# Residue replacements in a minibinder against HutX

Target, the heme utilization cytosolic carrier protein HutX from Pseudomonadota: MNKSDEKQAGLSEAIQQNAGAPLEQIAQENQVSTLEVVRCLPDAEAVITGGEAFNTIMDHMSSWGKITFITNANDVVLEAKGEIPKGSIAHGYFNMNGPAFGGHIKYDHCLAICFVSRQLFGKDSHSVQFYNRDGDCMFKVYLGRDANRQLLPDQVDKYLELRSRYTG

Starting design, a 71-residue helical minibinder: SKLAERILNKVFNELVERVNAEAEDKEEVSAISDEYLEKFKRELKEAGELNEADIARFKRMIRFLLIYPFA

Structure prediction before any mutation:
Amino acid sequence: MNKSDEKQAGLSEAIQQNAGAPLEQIAQENQVSTLEVVRCLPDAEAVITGGEAFNTIMDHMSSWGKITFITNANDVVLEAKGEIPKGSIAHGYFNMNGPAFGGHIKYDHCLAICFVSRQLFGKDSHSVQFYNRDGDCMFKVYLGRDANRQLLPDQVDKYLELRSRYTG
Amino acid sequence: SKLAERILNKVFNELVERVNAEAEDKEEVSAISDEYLEKFKRELKEAGELNEADIARFKRMIRFLLIYPFA
């Protein structure tokens, strides 16, 4: 077993020992990028596609209803609940503006888009996570929950349908 | 140490279970987390394992819990 295989085996072991922990926590404690952690998740928990799917995936998610959009700007973690607005590409950005939130995203900096389905703090969780070329998460979209903190079945169905298009 | 890591995982799992069962918002998640941080320190002390590195790790785990989408 070479050193690359040993590192992957060590990281896979760390993931197994920390089931339900945030991917960023695992990455921090193992001194790897968060994308490296995602790449070591079991196939049942992660489907990864390239950043060229950015516009298509954002457009699909705009029909999912209320979600949680999260971005970590190091000194600020911003979360916004609402519908993802329709967007358009102009001037090097994906531009979106809607009643709940809007913004401008350097879509061409996105290297990988990851559908992550795993337990997080003891609850089933589904998210679409966008990674830059440094392997850091640019932002995440978490599926919403009802008043009893249960996933929304229609949203889960839409998530799984989209995810299935990128299963290798 | 192995004992300190087992205490950390046990107490943090209890925190997560308590939050999932009882917390209605992030203010309550924070209050419960403060309670469990003190519980963790106490259990480490009783085991002779009290140290700043494990306390700092527990605090980092709480920060991740607080910024995770609650609902």

The site centres on target Phe121, a loop residue surrounded by Phe12 and Val16 from the binder's first helix and Leu65 and Tyr68 from its third. Binder Phe64 lies against target Pro22, Glu24 and Gln25, while binder Lys26 and Arg57 form salt bridges with target Glu79 and Glu29, respectively. Below, residues belong to the binder unless marked as the target's.

All structures and binding effects described here are predicted by computation, not measured in a laboratory.

## Lys26 to Arg

Lys26, in the second helix, pairs with target Glu79. With arginine here, the variant outperforms the starting design in silico, and the replacement is kept. The salt bridge persists, perhaps better served by the broader guanidinium group. Asn20 and the Pro69 backbone gain hydrogen bonds to target Lys123, and Tyr68 reaches target Ile70, although Pro69 loses its packing.

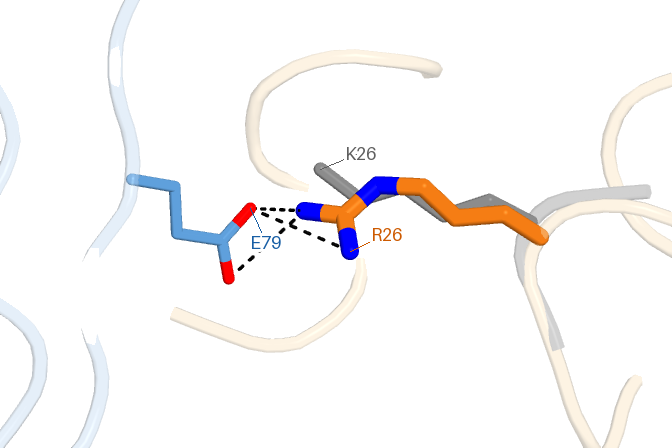
Lys26 to Arg beside target Glu79, with the old side chain gray, the new one orange and the target blue. The close-ups each come from a single predicted structure, whose polar contacts are dashed; some don't hold up in repeat predictions, and the text doesn't count them.

## Phe64 to Val, Tyr68 to Leu and Ala71 to Val

Phe64 covers target Pro22, Glu24 and Gln25; Tyr68 meets target Ile70, Leu120, Phe121 and Tyr142; and the terminal Ala71 also touches target Tyr142. The variant is far less likely to bind, by the model, than the best design so far, and has no reliable placement. Losing two aromatic rings is a plausible cause, but the replacements are not separated here.

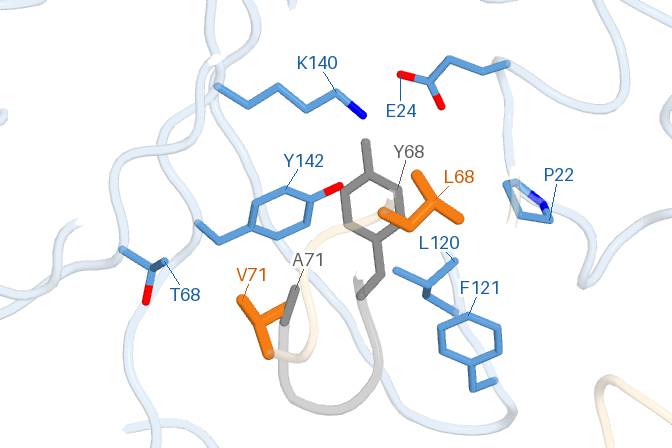
Tyr68 to Leu and Ala71 to Val, near target Leu120, Phe121 and Tyr142.

## Phe64 to Asn

This replacement changes only the third-helix ring lying over target Pro22, Glu24 and Gln25. The modelled interface deteriorates. Asn64 retains just the contact with target Pro22, and Asn20 loses its hydrogen bond to target Lys123. A small amide probably cannot cover the surface that the ring spans.

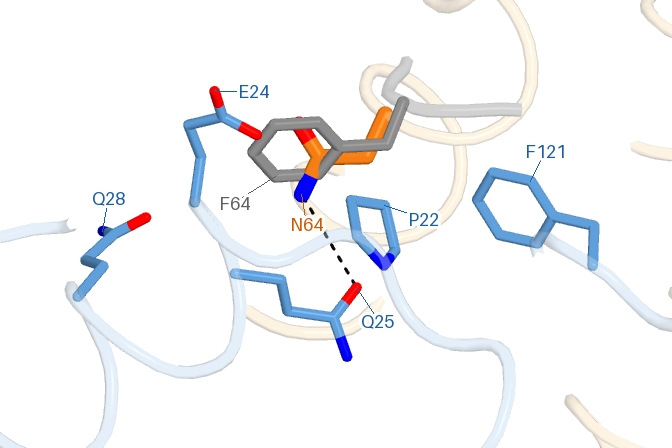
Phe64 to Asn, facing target Pro22, Glu24 and Gln25.

## Phe64 to Lys

Lysine now takes the place of the same ring on the same patch. The variant underperforms by a wide margin in silico, and no dependable bound arrangement emerges. Although target Glu24 offers an opposite charge, a flexible, charged chain appears to be a poor substitute for a flat nonpolar face.

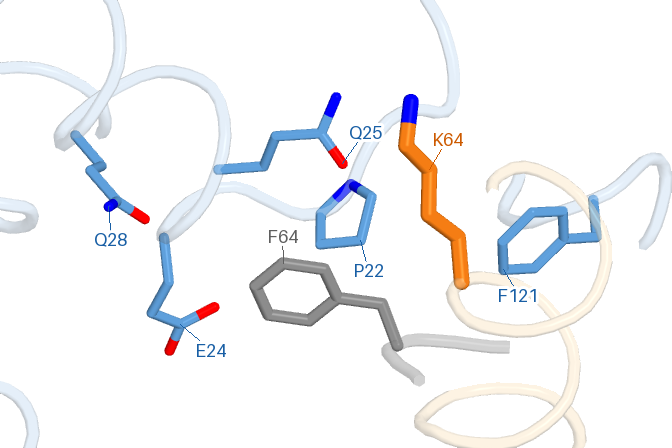
Phe64 to Lys, with target Pro22, Glu24, Gln25 and Gln28.

## Ala71 to Val

Ala71 touches target Tyr142, and its backbone hydrogen-bonds to target Ser125 and Arg145. With valine, the modelled interface improves, making this the best design so far. Val71 rests against target Thr68 and Tyr142 and keeps the bond to target Arg145, while Tyr68 gains hydrogen bonds to target Glu24 and Lys140. The added methyl groups may seat the binder's end more snugly on the target's strands.

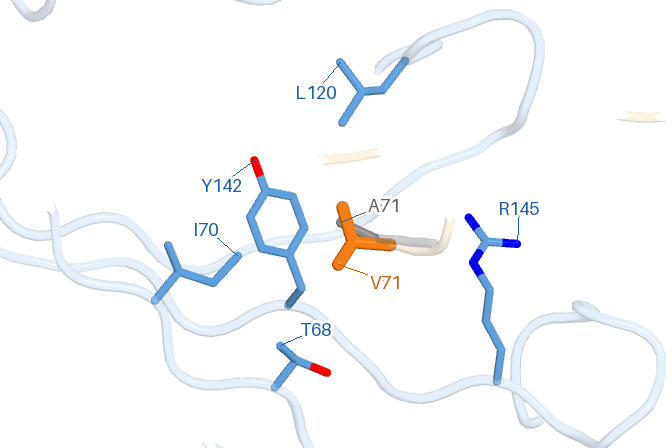
Ala71 to Val, among target Thr68, Tyr142 and Arg145.

## Met61 to Asn, Phe64 to Ala and Phe70 to Tyr

Met61 grazes target Gln25, Phe64 covers the patch around that residue, and Phe70, in the terminal loop, leans on target Arg149. By the model, the combination is much less likely to bind. Its position on the target is too uncertain to assign contacts. Removal of the Phe64 ring fits the earlier losses, though the other two replacements may contribute.

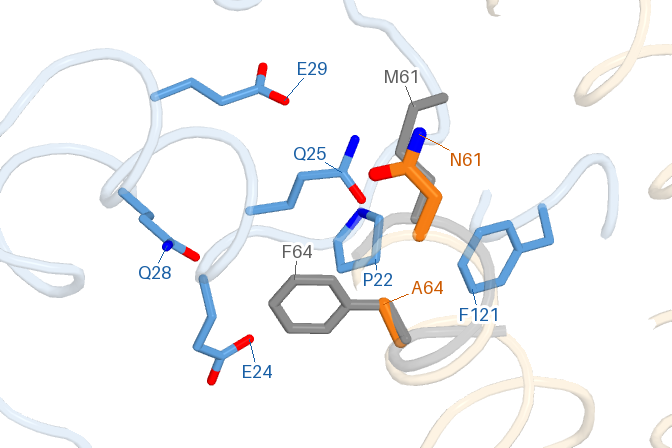
Phe64 to Ala and Met61 to Asn, opposite target Pro22, Gln25 and Glu29.

## Glu24 to Leu

The binder's own Glu24, in the loop after the first helix, makes only marginal contact with target Arg149. The leucine variant underperforms in silico. Its backbone hydrogen-bonds to target Arg149 and some contacts appear elsewhere, but Asn20 loses its bond to target Lys123 and Tyr68 leaves target Ile70. These losses, or the removal of an acid near arginine, may outweigh the gains.

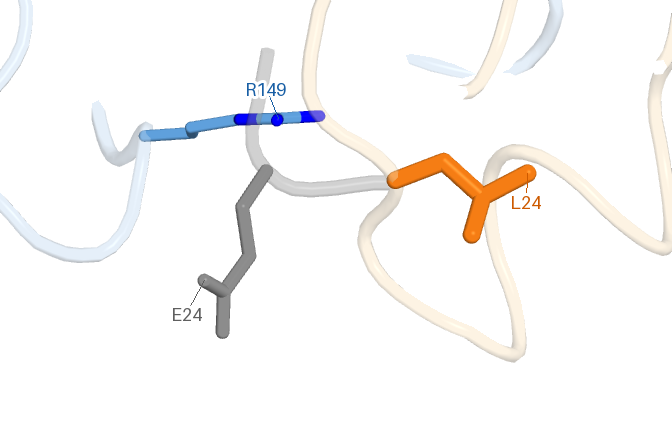
Binder Glu24 to Leu, next to target Arg149.

## Val16 to Ile

Val16 sits against target Phe121 from the first helix. Lengthening it to isoleucine leaves the modelled interface about as good as before, and the variant is not carried forward. Ile16 meets the same ring, and the Val71 backbone gains a bond to target Ser125. Either branched side chain seems to fit.

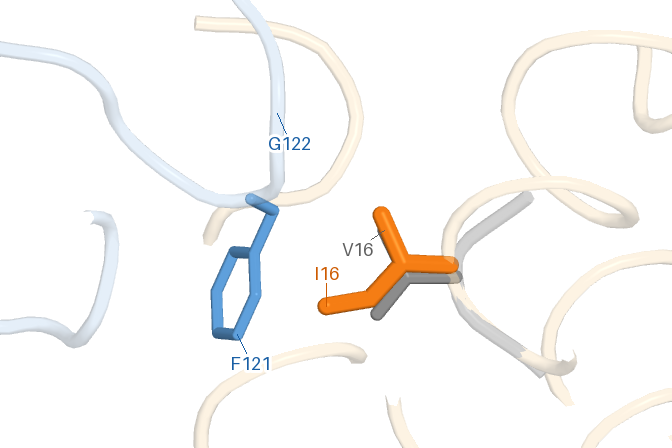
Val16 to Ile, beside target Phe121 and Gly122.

## Val16 to Ile, Leu65 to Phe and Pro69 to Val

Val16 and Leu65 both contact target Phe121, while the backbone of Pro69, at the end of the third helix, bonds to target Lys123. This variant is more likely to bind, by the model, and all three replacements are kept. Each position retains its partner and a few contacts elsewhere disappear, so the contacts alone do not explain the gain. Since Ile16 is neutral by itself, aromatic packing by Phe65 or a more regular helix end without proline may be responsible.

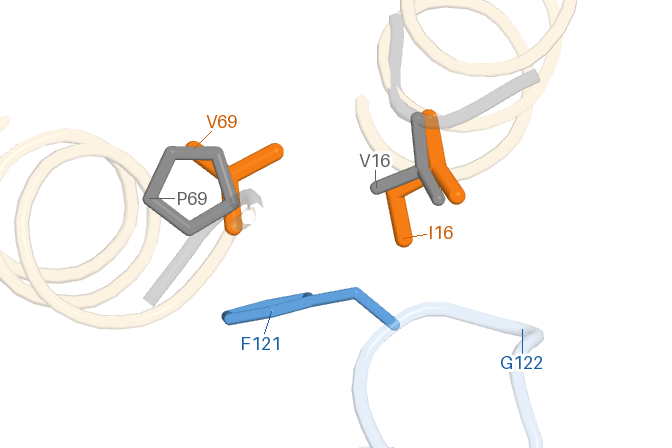
Val16 to Ile and Pro69 to Val, around target Phe121 and Gly122.

## Phe12 to Leu

Phe12, in the first helix, sets its ring against target Phe121. With leucine, the modelled interface deteriorates sharply. Leu12 holds no consistent contact with the target, which suggests that nonpolar character is insufficient here without the reach of the ring.

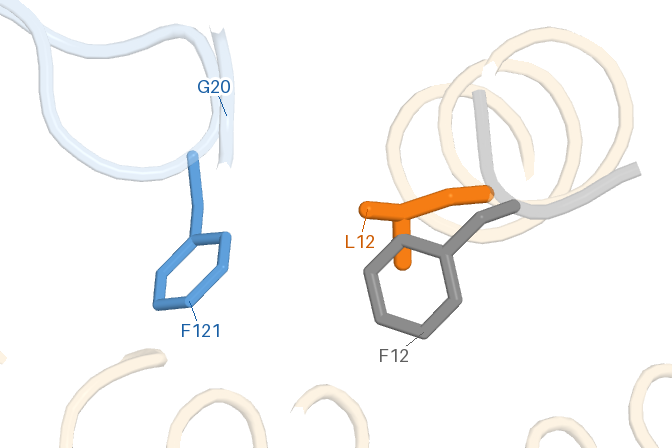
Phe12 to Leu, near target Gly20 and Phe121.

## Ala23 to Leu, Arg60 to Gln and Phe64 to Tyr

The backbone of loop residue Ala23 bonds to target Arg149, Arg60 brushes target Gln28, and Phe64 now lies on target Glu24, Gln25 and Gln28. In silico, the variant underperforms the best design so far. Leu23 trades the backbone bond for packing, Gln60 stays peripheral, and Tyr64 covers target Pro22, Glu24 and Gln25 while hydrogen-bonding to target Gln28. The lost backbone bond may matter, but no replacement can be singled out.

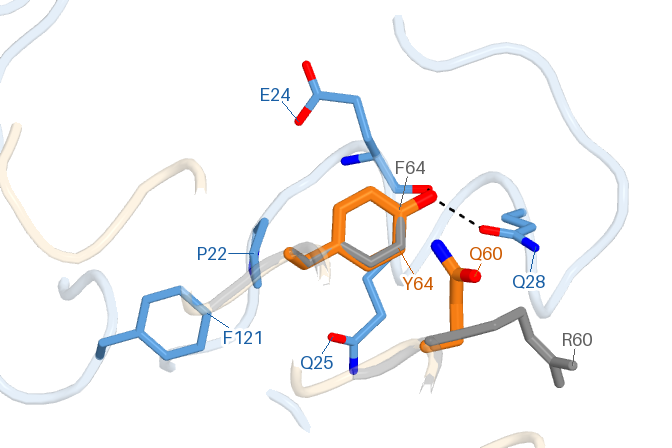
Phe64 to Tyr and Arg60 to Gln, facing target Glu24, Gln25 and Gln28.

## Asn20 to Leu, Ala23 to Tyr and Phe65 to Val

Asn20 hydrogen-bonds to the backbone of target Phe121, Phe65 presses against that residue, and the Ala23 backbone bonds to target Arg149. Binding becomes far less likely, by the model. Leu20 scarcely reaches target Phe121, Val65 still contacts it, and Tyr23 lies against target Arg149. Both hydrogen bonds are gone, which, along with the smaller side chain at position 65, probably loosens the hold on these target loops.

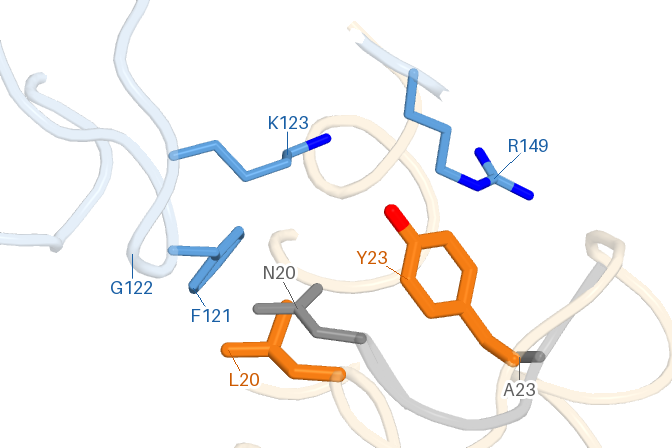
Asn20 to Leu and Ala23 to Tyr, with target Phe121, Lys123 and Arg149.

## Phe64 to Asp

Aspartate replaces the ring resting on target Glu24, Gln25 and Gln28. The variant underperforms heavily in silico. Asp64 makes only glancing contacts, and Tyr68 loses both its packing with target Pro22 and its bond to target Glu24. The short side chain likely leaves the patch uncovered while bringing negative charge near a target acid.

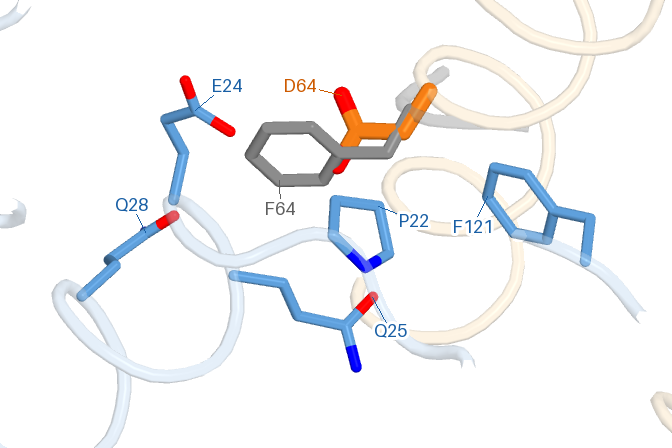
Phe64 to Asp, opposite target Pro22, Glu24 and Gln25.

## Glu24 to Lys

This replacement reverses the charge of binder Glu24, at the fringe of target Arg149. The variant is about equally likely to bind, by the model, and glutamate stays. Lys24 forms a backbone bond to target Arg149, as leucine does. Tolerance of lysine argues against lost negative charge as the reason for the leucine result; this loop may simply prefer a polar residue.

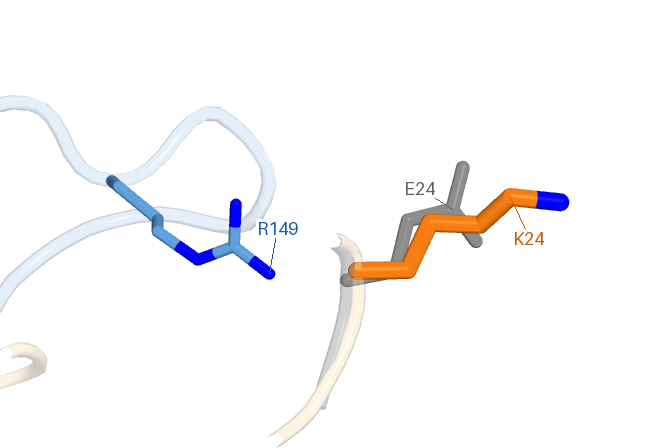
Binder Glu24 to Lys, next to target Arg149.

## Phe64 to Pro

Proline enters the third helix where Phe64 meets target Glu24, Gln25 and Gln28. The modelled interface deteriorates greatly. Pro64 touches only target Pro22, and Tyr68 loses the same contacts as with aspartate. Beyond removing the ring, proline may distort the helix that positions Tyr68.

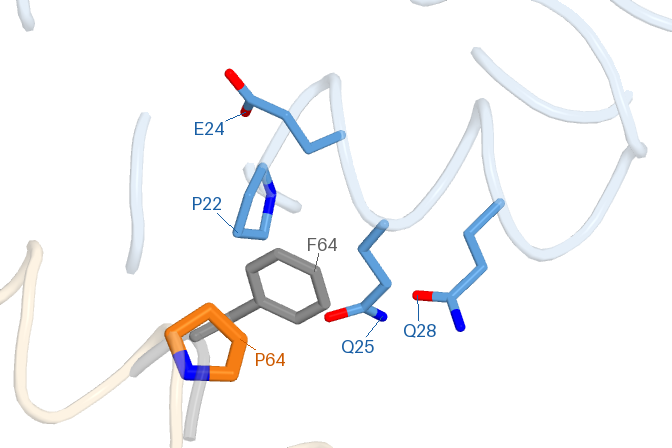
Phe64 to Pro, beside target Pro22, Glu24, Gln25 and Gln28.

## Tyr68 to Glu

Tyr68 nestles among target Pro22, Ile70, Phe121 and Tyr142 and hydrogen-bonds to target Glu24 and Lys140. Glutamate makes the design less likely to bind, by the model. Glu68 forms a salt bridge with target Lys140 and both touches and hydrogen-bonds to target Tyr142, but it sits close to the like charge of target Glu24. Repulsion and reduced packing probably outweigh the new pairing.

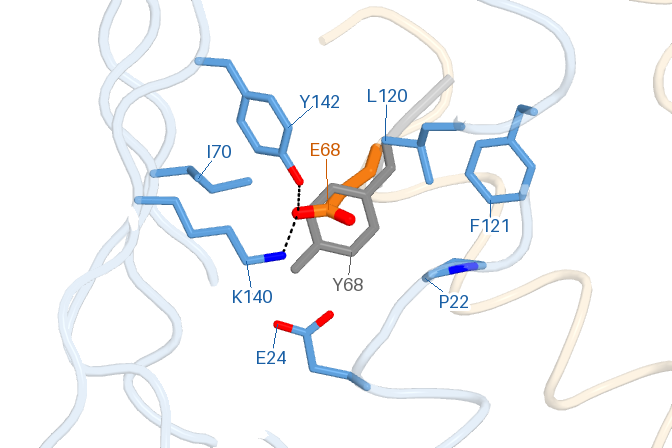
Tyr68 to Glu, among target Glu24, Phe121, Lys140 and Tyr142.

## Phe70 to Met

Phe70 lies against target Arg149 from the terminal loop. The methionine variant performs about the same in silico and is not adopted. Met70 only skims target Lys81 and Arg149, while Tyr68 gains contact with target Leu120 and Val69 with target Phe121. These gains may compensate, or the ring may contribute little.

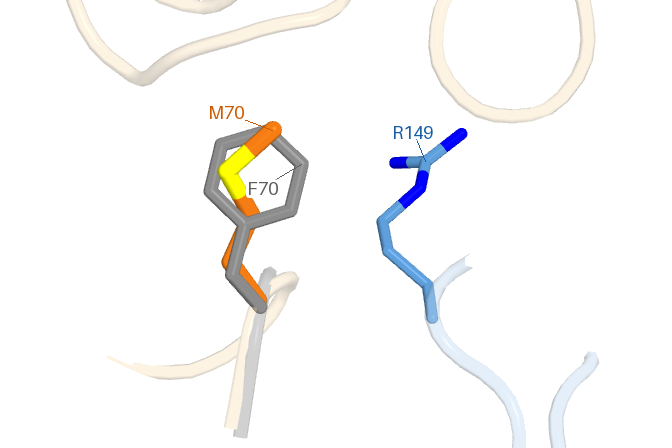
Phe70 to Met, near target Arg149.

## The final design and what the target favors

The best design overall: SKLAERILNKVFNELIERVNAEAEDREEVSAISDEYLEKFKRELKEAGELNEADIARFKRMIRFFLIYVFV

It carries Val16 to Ile, Lys26 to Arg, Leu65 to Phe, Pro69 to Val and Ala71 to Val. It far outperforms the starting design in silico, and its interface is predicted with confidence.

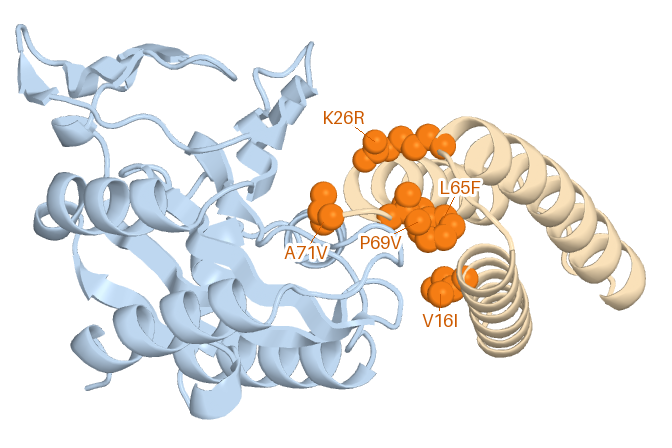
The final complex, with the target pale blue, the binder pale orange and side chains that differ from the start as orange spheres.

The predictions favor a nonpolar enclosure for target Phe121, built from phenylalanine at position 12, valine or isoleucine at 16, a large hydrophobic residue at 65 and tyrosine at 68, which also hydrogen-bonds to target Glu24 and Lys140. They favor phenylalanine at 64, even though the target helix beneath it is polar, and valine over alanine at 71, against target Tyr142.

Around this core, the preferred model pairs Arg26 with target Glu79 and keeps the hydrogen bonds of Asn20 and the Ala23 backbone. Arg57 and Ile67 also contact the target, at its Glu29 and Val77, but are untested. Position 24 accepts either charge, and position 70 accepts methionine. The predictions disfavor leucine at 12 or 24, glutamate at 68 and, most consistently, a small, charged or helix-breaking residue at 64.